# Designing a nanobody against MarR

The target is the bacterial regulatory protein MarR.

Target sequence: MKYLAVFYASRIRKAGNQFLTNELEKAGLKGIVPSHGDIIKCLLMFGAMSMQELAKKVDRTKATVTVLIDKLEKLELVKRTRSSKDNRVTLIELTQKGLDFKPVFEKISHDLNEKAYKGFSTEEAELVETLMDRIRKNLE

Starting nanobody, numbered sequentially along the chain: QVQLVESGGGLVQAGGSLRLSCAASGFTGPIRFMYWYRQAPGKEREWVAAIYIEDGWAEYADSVKGRFTISRDNAKNTVYLQMNSLKPEDTAVYYCYVPRPDGYWGQGTQVTVSA

Structure prediction before any mutation:
């Protein structure tokens, strides 16, 4: 037994991030990294939210999320708006252009998974996910 | 000069079919994605379907899934929308669109579905 699971998990994350960065560039989103994609997915799933809520959901500092949001706003994919409940609170939400990129992000995610699971049976794919989740729980 | 030209619209009875075409020309660099949108009178434009040009991967709005099929002919730089089992609520101007930061819209083609 070589006990390489944690080592491979690190290598898998690095390779996956490189794939995502390359595919985002091909789609015309140069300079967009997977962390920007995480923000877009969060806003697609939960709707508009404050910077503080967003930072918590994507597990990043507020400072890091601010830098990521600035880039997305420059690309006109997100915008800052005032909360209707408290106009002192700024919300982050997708623009229509950001919503229009949903199929692009879905295709890129699809291609990553097709590549990562190439040659897997359904049983193998389900088993690897179960075992990786068990390792994660043991380490948390 | 970038052009997207839609064709194939018309009047059809409910339950019928139409096939729309969108021919693309004048783009610098490869076109990766093409979409169909539609806009009914008094409504906002809504996304209908998307295709990835290189391999044909497609995605659909829930309202048309199972009835509409998007496809492409790369030799002609043309994307199609096959619309089956049409309903009066499918009545709209249909637009093709290239999702880039600047966005590129066609002029639209009218589809009218009578009861």
């Amino acid at each position: 037994m070589k006990y390489l699971a944690v080592f491979y998990a690190s290598r898998i994350r690095k390779a996956g991030n490189q794939f995502l960065t390359n595919e985002l560039e091909k789609a015309g989103l140069k300079g967009i990294v997977p962390s920007h994609g995480d923000i877009i997915k969060c806003l697609l799933m939960f709707g508009a939210m404050s910077m503080q809520e967003l930072a918590k959901k994507v597990d990043r500092t507020k400072a890091t999320v601010t830098v990521l949001i600035d880039k997305l706003e420059k690309l006109e994919l997100v915008k800052r708006t005032r909360s209707s409940k408290d106009n002192r609170v700024t919300l982050i939400e997708l623009t229509q252009k950001g919503l229009d990129f949903k199929p692009v992000f879905e295709k890129i995610s699809h291609d990553l998974n097709e590549k990562a699971y190439k040659g897997f049976s359904t049983e193998e794919a389900e088993l690897v996910e179960t075992l990786m989740d068990r390792i994660r729980k043991n380490l948390e | 000069q970038v052009q997207l030209v839609e064709s194939g619209g018309g009047l059809v009875q409910a339950g019928g079919s139409l096939r729309l075409s969108c021919a693309a020309s004048g783009f610098t660099g490869p076109i990766r994605f093409m979409y169909w949108y539609r806009q009914a009178p008094g409504k906002e434009r809504e996304w209908v379907a998307a295709i990835y040009i290189e391999d044909g991967w497609a995605e659909y709005a829930d309202s048309v899934k199972g009835r509409f099929t998007i496809s492409r002919d790369n030799a002609k730089n043309t994307v199609y929308l096959q619309m089956n089992s049409l309903k009066p609520e499918d009545t709209a101007v249909y637009y093709c669109y290239v999702p880039r930061p600047d966005g590129y819209w066609g002029q639209g083609t009218q589809v009218t579905v009578s009861a």

None of these binders has been made or tested; the structures and binding effects are all computed predictions.

## Y52F and W57F

Checked in silico, Y52F with W57F looks like a downgrade from the starting design. Both positions are in the binder's CDR2 loop, where Y52 rests against target K107 and W57 lies across target E106, K107 and H110. Aromatic rings often sit well on the long carbon stem of a lysine.

Phenylalanine keeps a ring at each site, but the candidate has no reliable predicted placement on MarR, and we can't tell which substitution is responsible. The starting design remains the current lead.

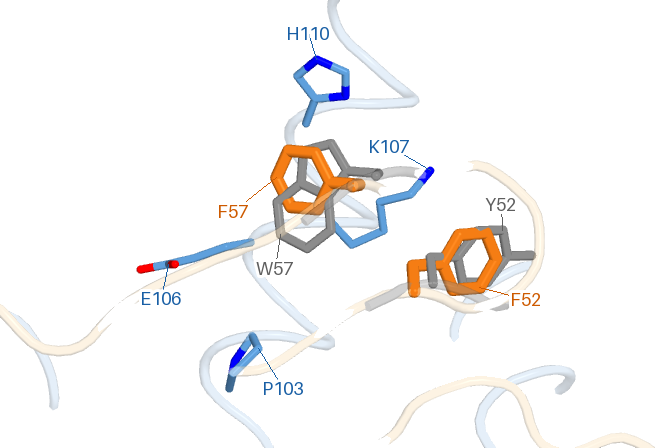
Y52F and W57F, with old side chains in gray, new ones in orange, and target P103, E106, K107 and H110 in blue. Throughout, dashed lines are the polar contacts of just the one model drawn; the description keeps to bonds found in a majority of the models.

## F33Y

F33Y probably leaves the binder holding MarR less tightly, according to the prediction. In the current lead, this CDR1 phenylalanine presses against target V104 and K107. Tyrosine adds only a hydroxyl, yet the modelled complex becomes too uncertain to show what that group does. The substitution is set aside.

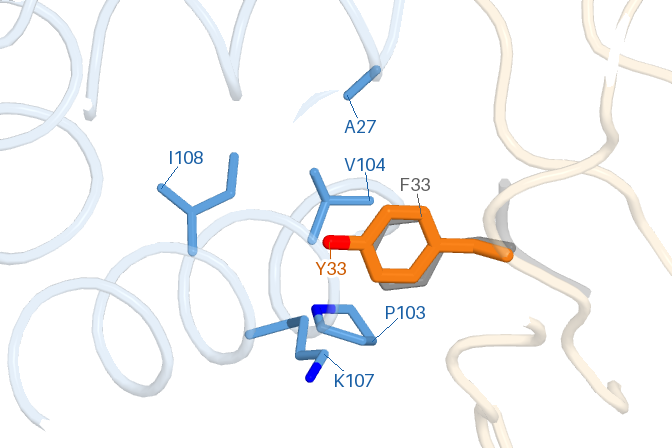
F33Y beside target A27, P103, V104, K107 and I108.

## R32D and W57A

For R32D with W57A, the predicted direction of binding is downward. Binder R32, in CDR1, leans on target K26 and hydrogen-bonds to its backbone. Aspartate is shorter, oppositely charged and unable to donate that bond, while alanine removes the binder's ring over target E106, K107 and H110. Either loss could matter, but the candidate gives no dependable structure to inspect, and neither change is kept.

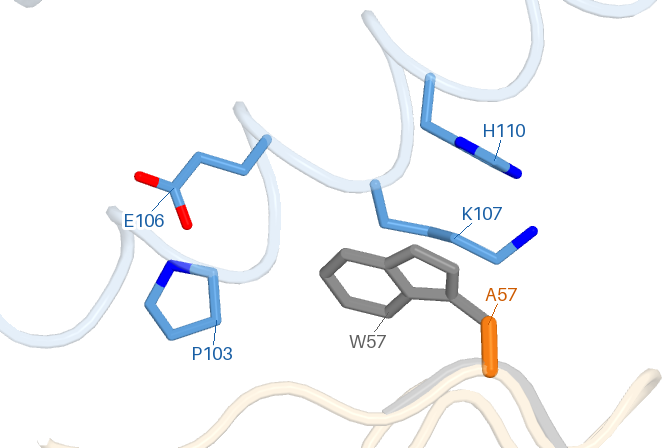
W57A laid onto the earlier design's pose, near target P103, E106, K107 and H110.

## W57E and P101Y

W57E with P101Y is worth a look, because it is predicted to impair binding. Glutamate replaces the binder's broad ring with a negative charge near target E106, which may repel it. In CDR3, binder P101 hydrogen-bonds through its backbone to target K97, and tyrosine brings much more bulk to that spot. How the candidate docks is unclear, and the effects can't be separated. The current lead stands.

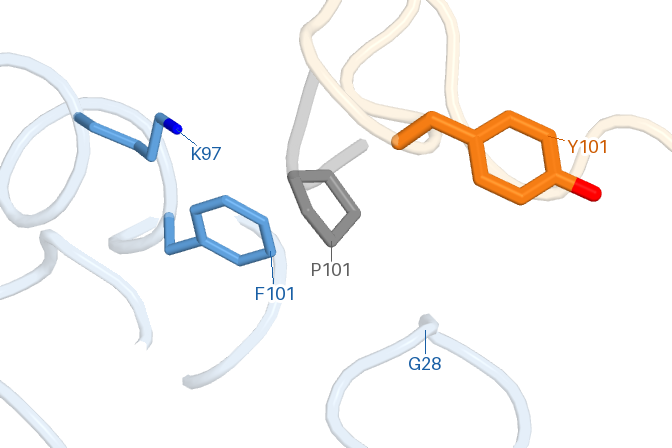
P101Y laid onto the earlier design's pose, with target G28, K97 and F101.

## Y35F

In silico, Y35F comes out as a downgrade. Binder Y35, in CDR1, sits against target D100 and P103 and hydrogen-bonds to the D100 backbone. Phenylalanine lacks the hydroxyl needed for that bond. This loss is the likely cause, although the candidate's position is too uncertain to confirm it. The binder keeps Y35.

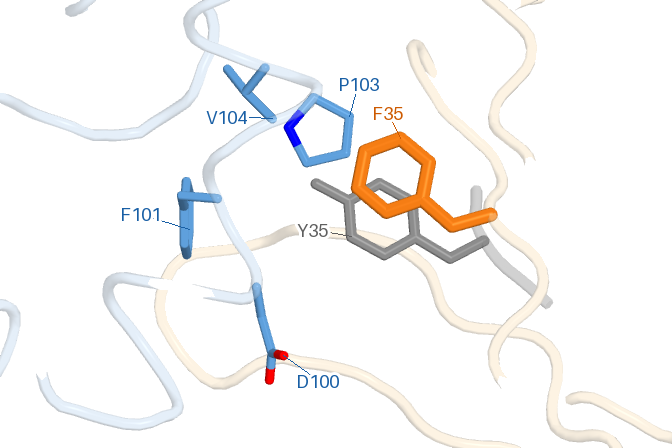
Y35F next to target D100, F101, P103 and V104.

## F33L

F33L is expected to loosen the binder's hold on the target. Leucine is still hydrophobic, but it offers target V104 and K107 a smaller, branched surface in place of a flat ring. No convincing arrangement emerges for the candidate, so we can only infer that hydrophobic character alone is not enough here. The current lead is unchanged.

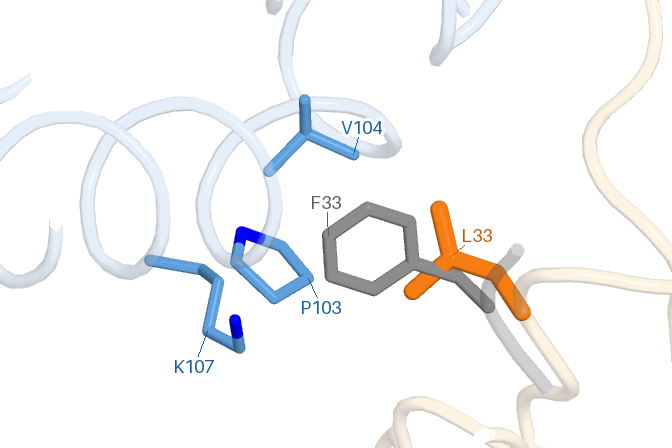
F33L with target P103, V104 and K107.

## F33L and P101V

The summary for F33L with P101V: predicted binding goes down. The binder again gives up its ring against target V104 and K107, while valine replaces the proline whose backbone bonds to target K97. The new contacts can't be read with confidence. Since F33L also fares worse alone, this says little about valine, and both substitutions are dropped.

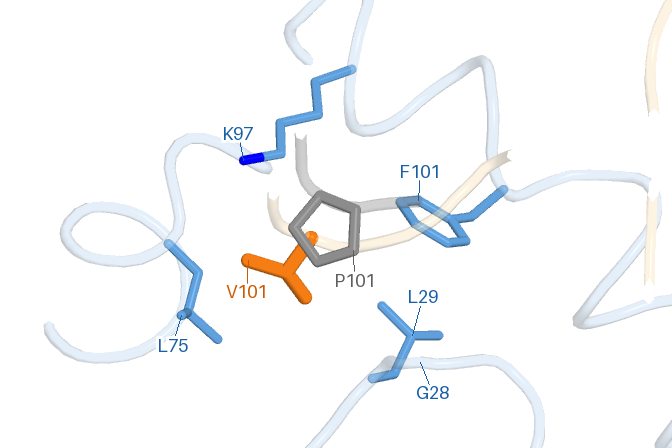
P101V among target G28, L29, L75, K97 and F101.

## Y52L

Y52L deserves a look, because it weakens computed binding. Binder Y52 lies along target K107, and leucine may be a poor substitute because it has no aromatic face to offer the lysine's stem or charged tip. The prediction does not settle on a binding geometry that could verify this. Y52 stays.

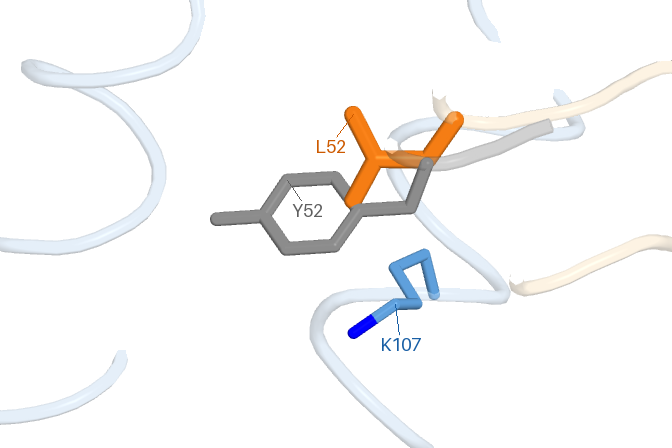
Y52L beside target K107.

## F33I and P99W

Checked computationally, F33I with P99W looks like a step down. Isoleucine removes the binder's ring from target V104 and K107. Binder P99, in CDR3, only grazes target A27, F101 and V104, but tryptophan may be too large for the gap or may reshape the loop. With no trustworthy model of the complex, either change could be at fault. The starting design is still the current lead.

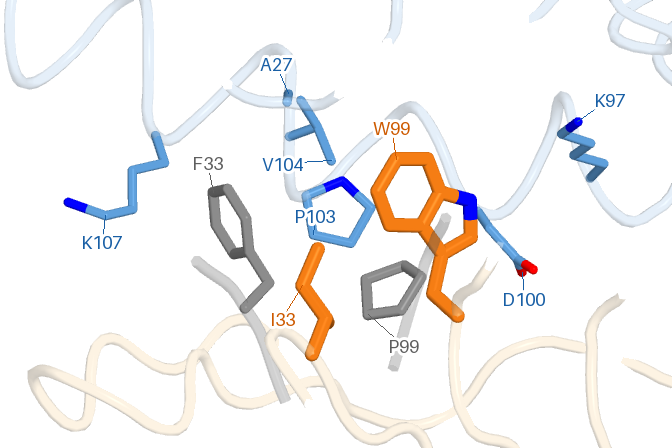
F33I and P99W near target A27, K97, D100, P103, V104 and K107.

## P101L

P101L probably leaves the binder holding MarR more tightly, according to the prediction. Proline's contribution is a backbone hydrogen bond to target K97. Leucine keeps that bond and also nestles against target L29, L77 and F101.

Those residues form a hydrophobic patch, and covering such a surface shields it from water. Leucine appears to have the reach for this, whereas proline's side chain curls back onto its own backbone. This candidate becomes the current lead.

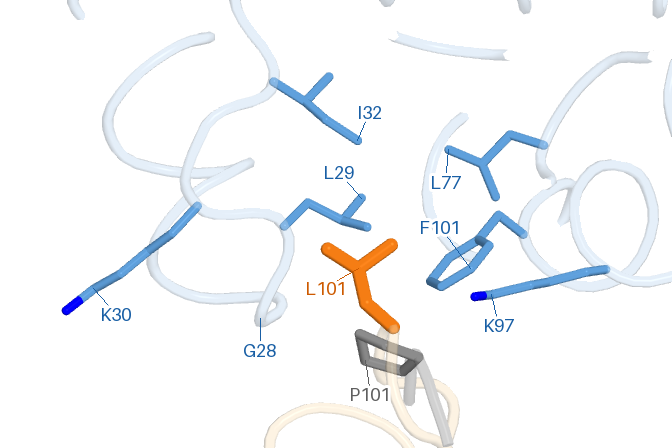
P101L among target G28, L29, K30, I32, L77, K97 and F101.

## L101V

For L101V, the predicted direction of binding is steeply downward. Valine preserves the backbone bond to target K97 and still meets target L29, but loses touch with target L77 and F101. It is one carbon smaller than leucine and branches closer to the backbone, so the large drop suggests that reach matters a great deal here. The binder keeps L101.

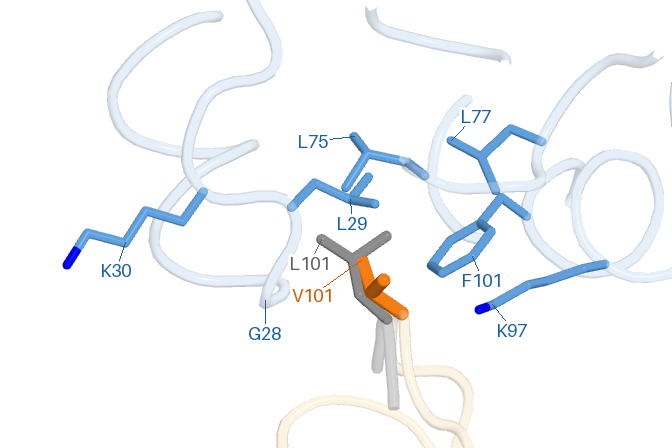
L101V with target G28, L29, K30, L75, L77, K97 and F101.

## F33Y with L101 in place

F33Y is worth another look, because on the current lead it improves predicted binding. Phenylalanine and tyrosine both rest on target A27, V104 and K107 here, and binder R32 loses its contact with target A27. These contacts don't explain the gain.

The same substitution fares worse on the starting design, which differs only at binder position 101. Perhaps leucine steadies the interface enough to accommodate the hydroxyl. Y33 joins L101 in the current lead.

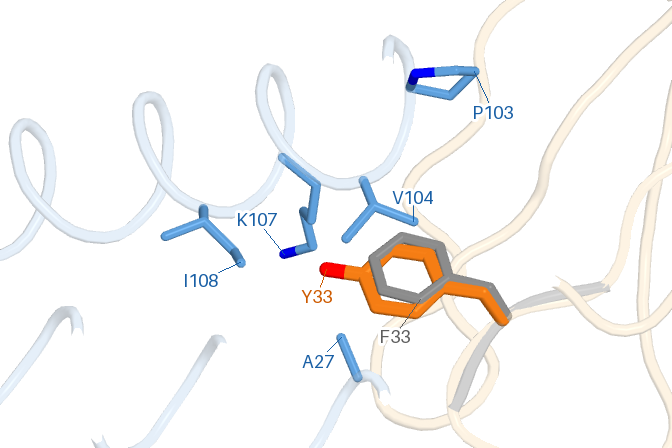
F33Y alongside target A27, P103, V104, K107 and I108.

## G29E and E54D

Checked in silico, G29E with E54D looks like an upgrade. Binder G29, in CDR1, has no lasting contact with MarR, whereas glutamate forms a salt bridge with the positively charged target K30. Binder position 54, in CDR2, makes no consistent contact as either glutamate or aspartate.

The salt bridge is a plausible explanation, but neither substitution is tried alone, so the gain belongs to the pair. Both are carried into the current lead.

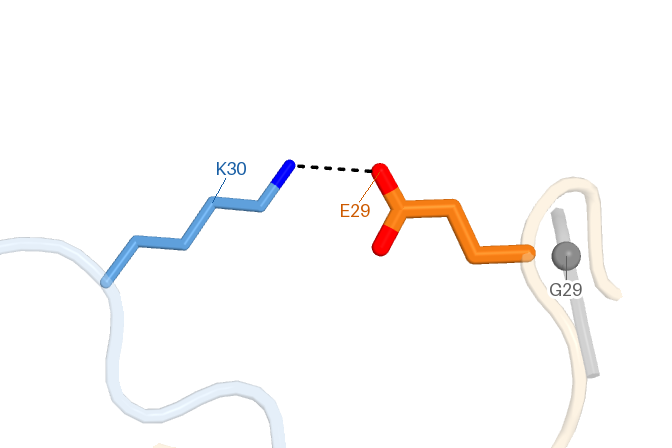
G29E beside target K30.

## L101S

L101S is expected to leave the binder less tightly attached. In the current lead, leucine touches target L29, L75, L77 and F101. Serine gives up that packing, keeps the backbone bond to target K97, and hydrogen-bonds to the backbone of target G28 through both its side chain and its own backbone.

The new bonds apparently fail to repay the lost hydrophobic contact, perhaps because those polar groups could bond just as well with water. Leucine stays.

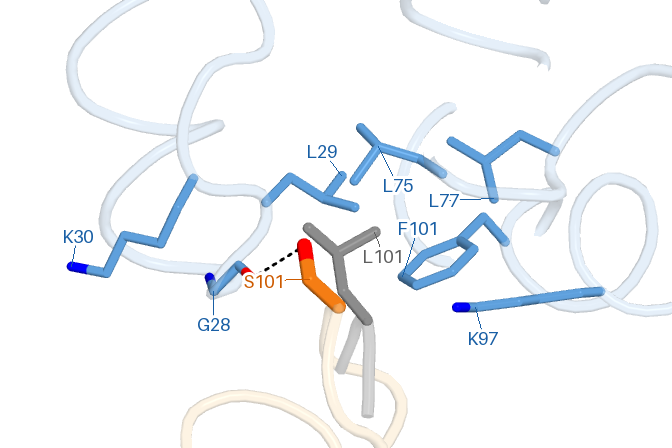
L101S among target G28, L29, K30, L75, L77, K97 and F101.

## Y33F

The summary for Y33F: predicted binding stays about level. Either ring lies against target A27, V104 and K107, and with phenylalanine, binder R32 regains its contact with target A27. Tyrosine's earlier advantage doesn't show now that binder E29 and D54 are present, which suggests that the hydroxyl's value depends on the rest of the design. The current lead keeps Y33.

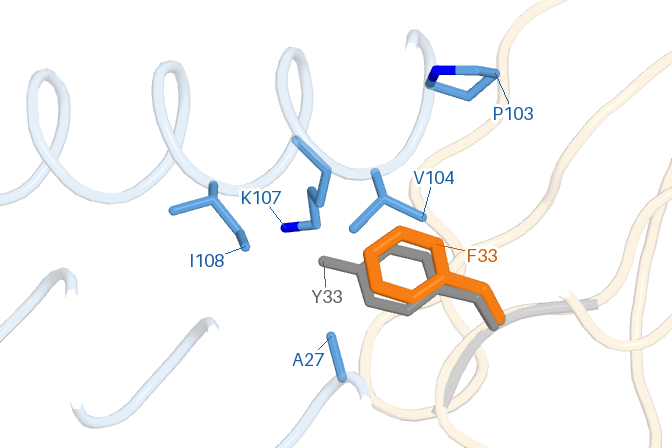
Y33F near target A27, P103, V104, K107 and I108.

## The design with G29E, F33Y, E54D and P101L

The best design overall carries G29E, F33Y, E54D and P101L. It is predicted to bind far better than the starting nanobody, with moderate confidence in the modelled interface.

Final sequence: QVQLVESGGGLVQAGGSLRLSCAASGFTEPIRYMYWYRQAPGKEREWVAAIYIDDGWAEYADSVKGRFTISRDNAKNTVYLQMNSLKPEDTAVYYCYVPRLDGYWGQGTQVTVSA

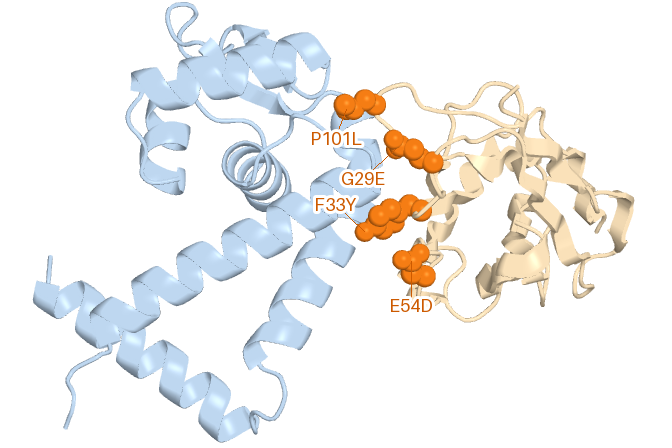
The whole final complex, with MarR in pale blue, the binder in pale orange, and side chains that differ from the start as orange spheres.

## What MarR wants from a binder

The predictions most clearly favor a hydrophobic side chain at binder position 101 that reaches target L29, L75, L77 and F101 while its backbone bonds to target K97. Leucine does this, and proline, valine and serine all fare worse. Nearby, binder P99 rests on target F101 and V104.

They also favor aromatic rings around target K107, supplied by binder Y33, Y52 and W57, with binder D55 adding a salt bridge. Position 33 accepts phenylalanine or tyrosine in the final design.

At target D100, the modelled interface uses polar partners: binder Y35 bonds to its backbone, while framework residues Y37 and R45 provide a hydrogen bond and a salt bridge. Binder Y35, W47 and A50 cover the neighboring target P103. A glutamate at binder position 29, facing target K30, is favored too, though its support comes only in combination with E54D.

The predictions argue against shortening binder L101, removing the Y35 hydroxyl, or trading the rings at 33 and 52 for aliphatic side chains. Replacing binder R32, W57 or P99 also fares worse, but only paired substitutions test those sites. Most of these cautions come from the starting design, and F33Y shows that a predicted effect can reverse once another part of the interface changes.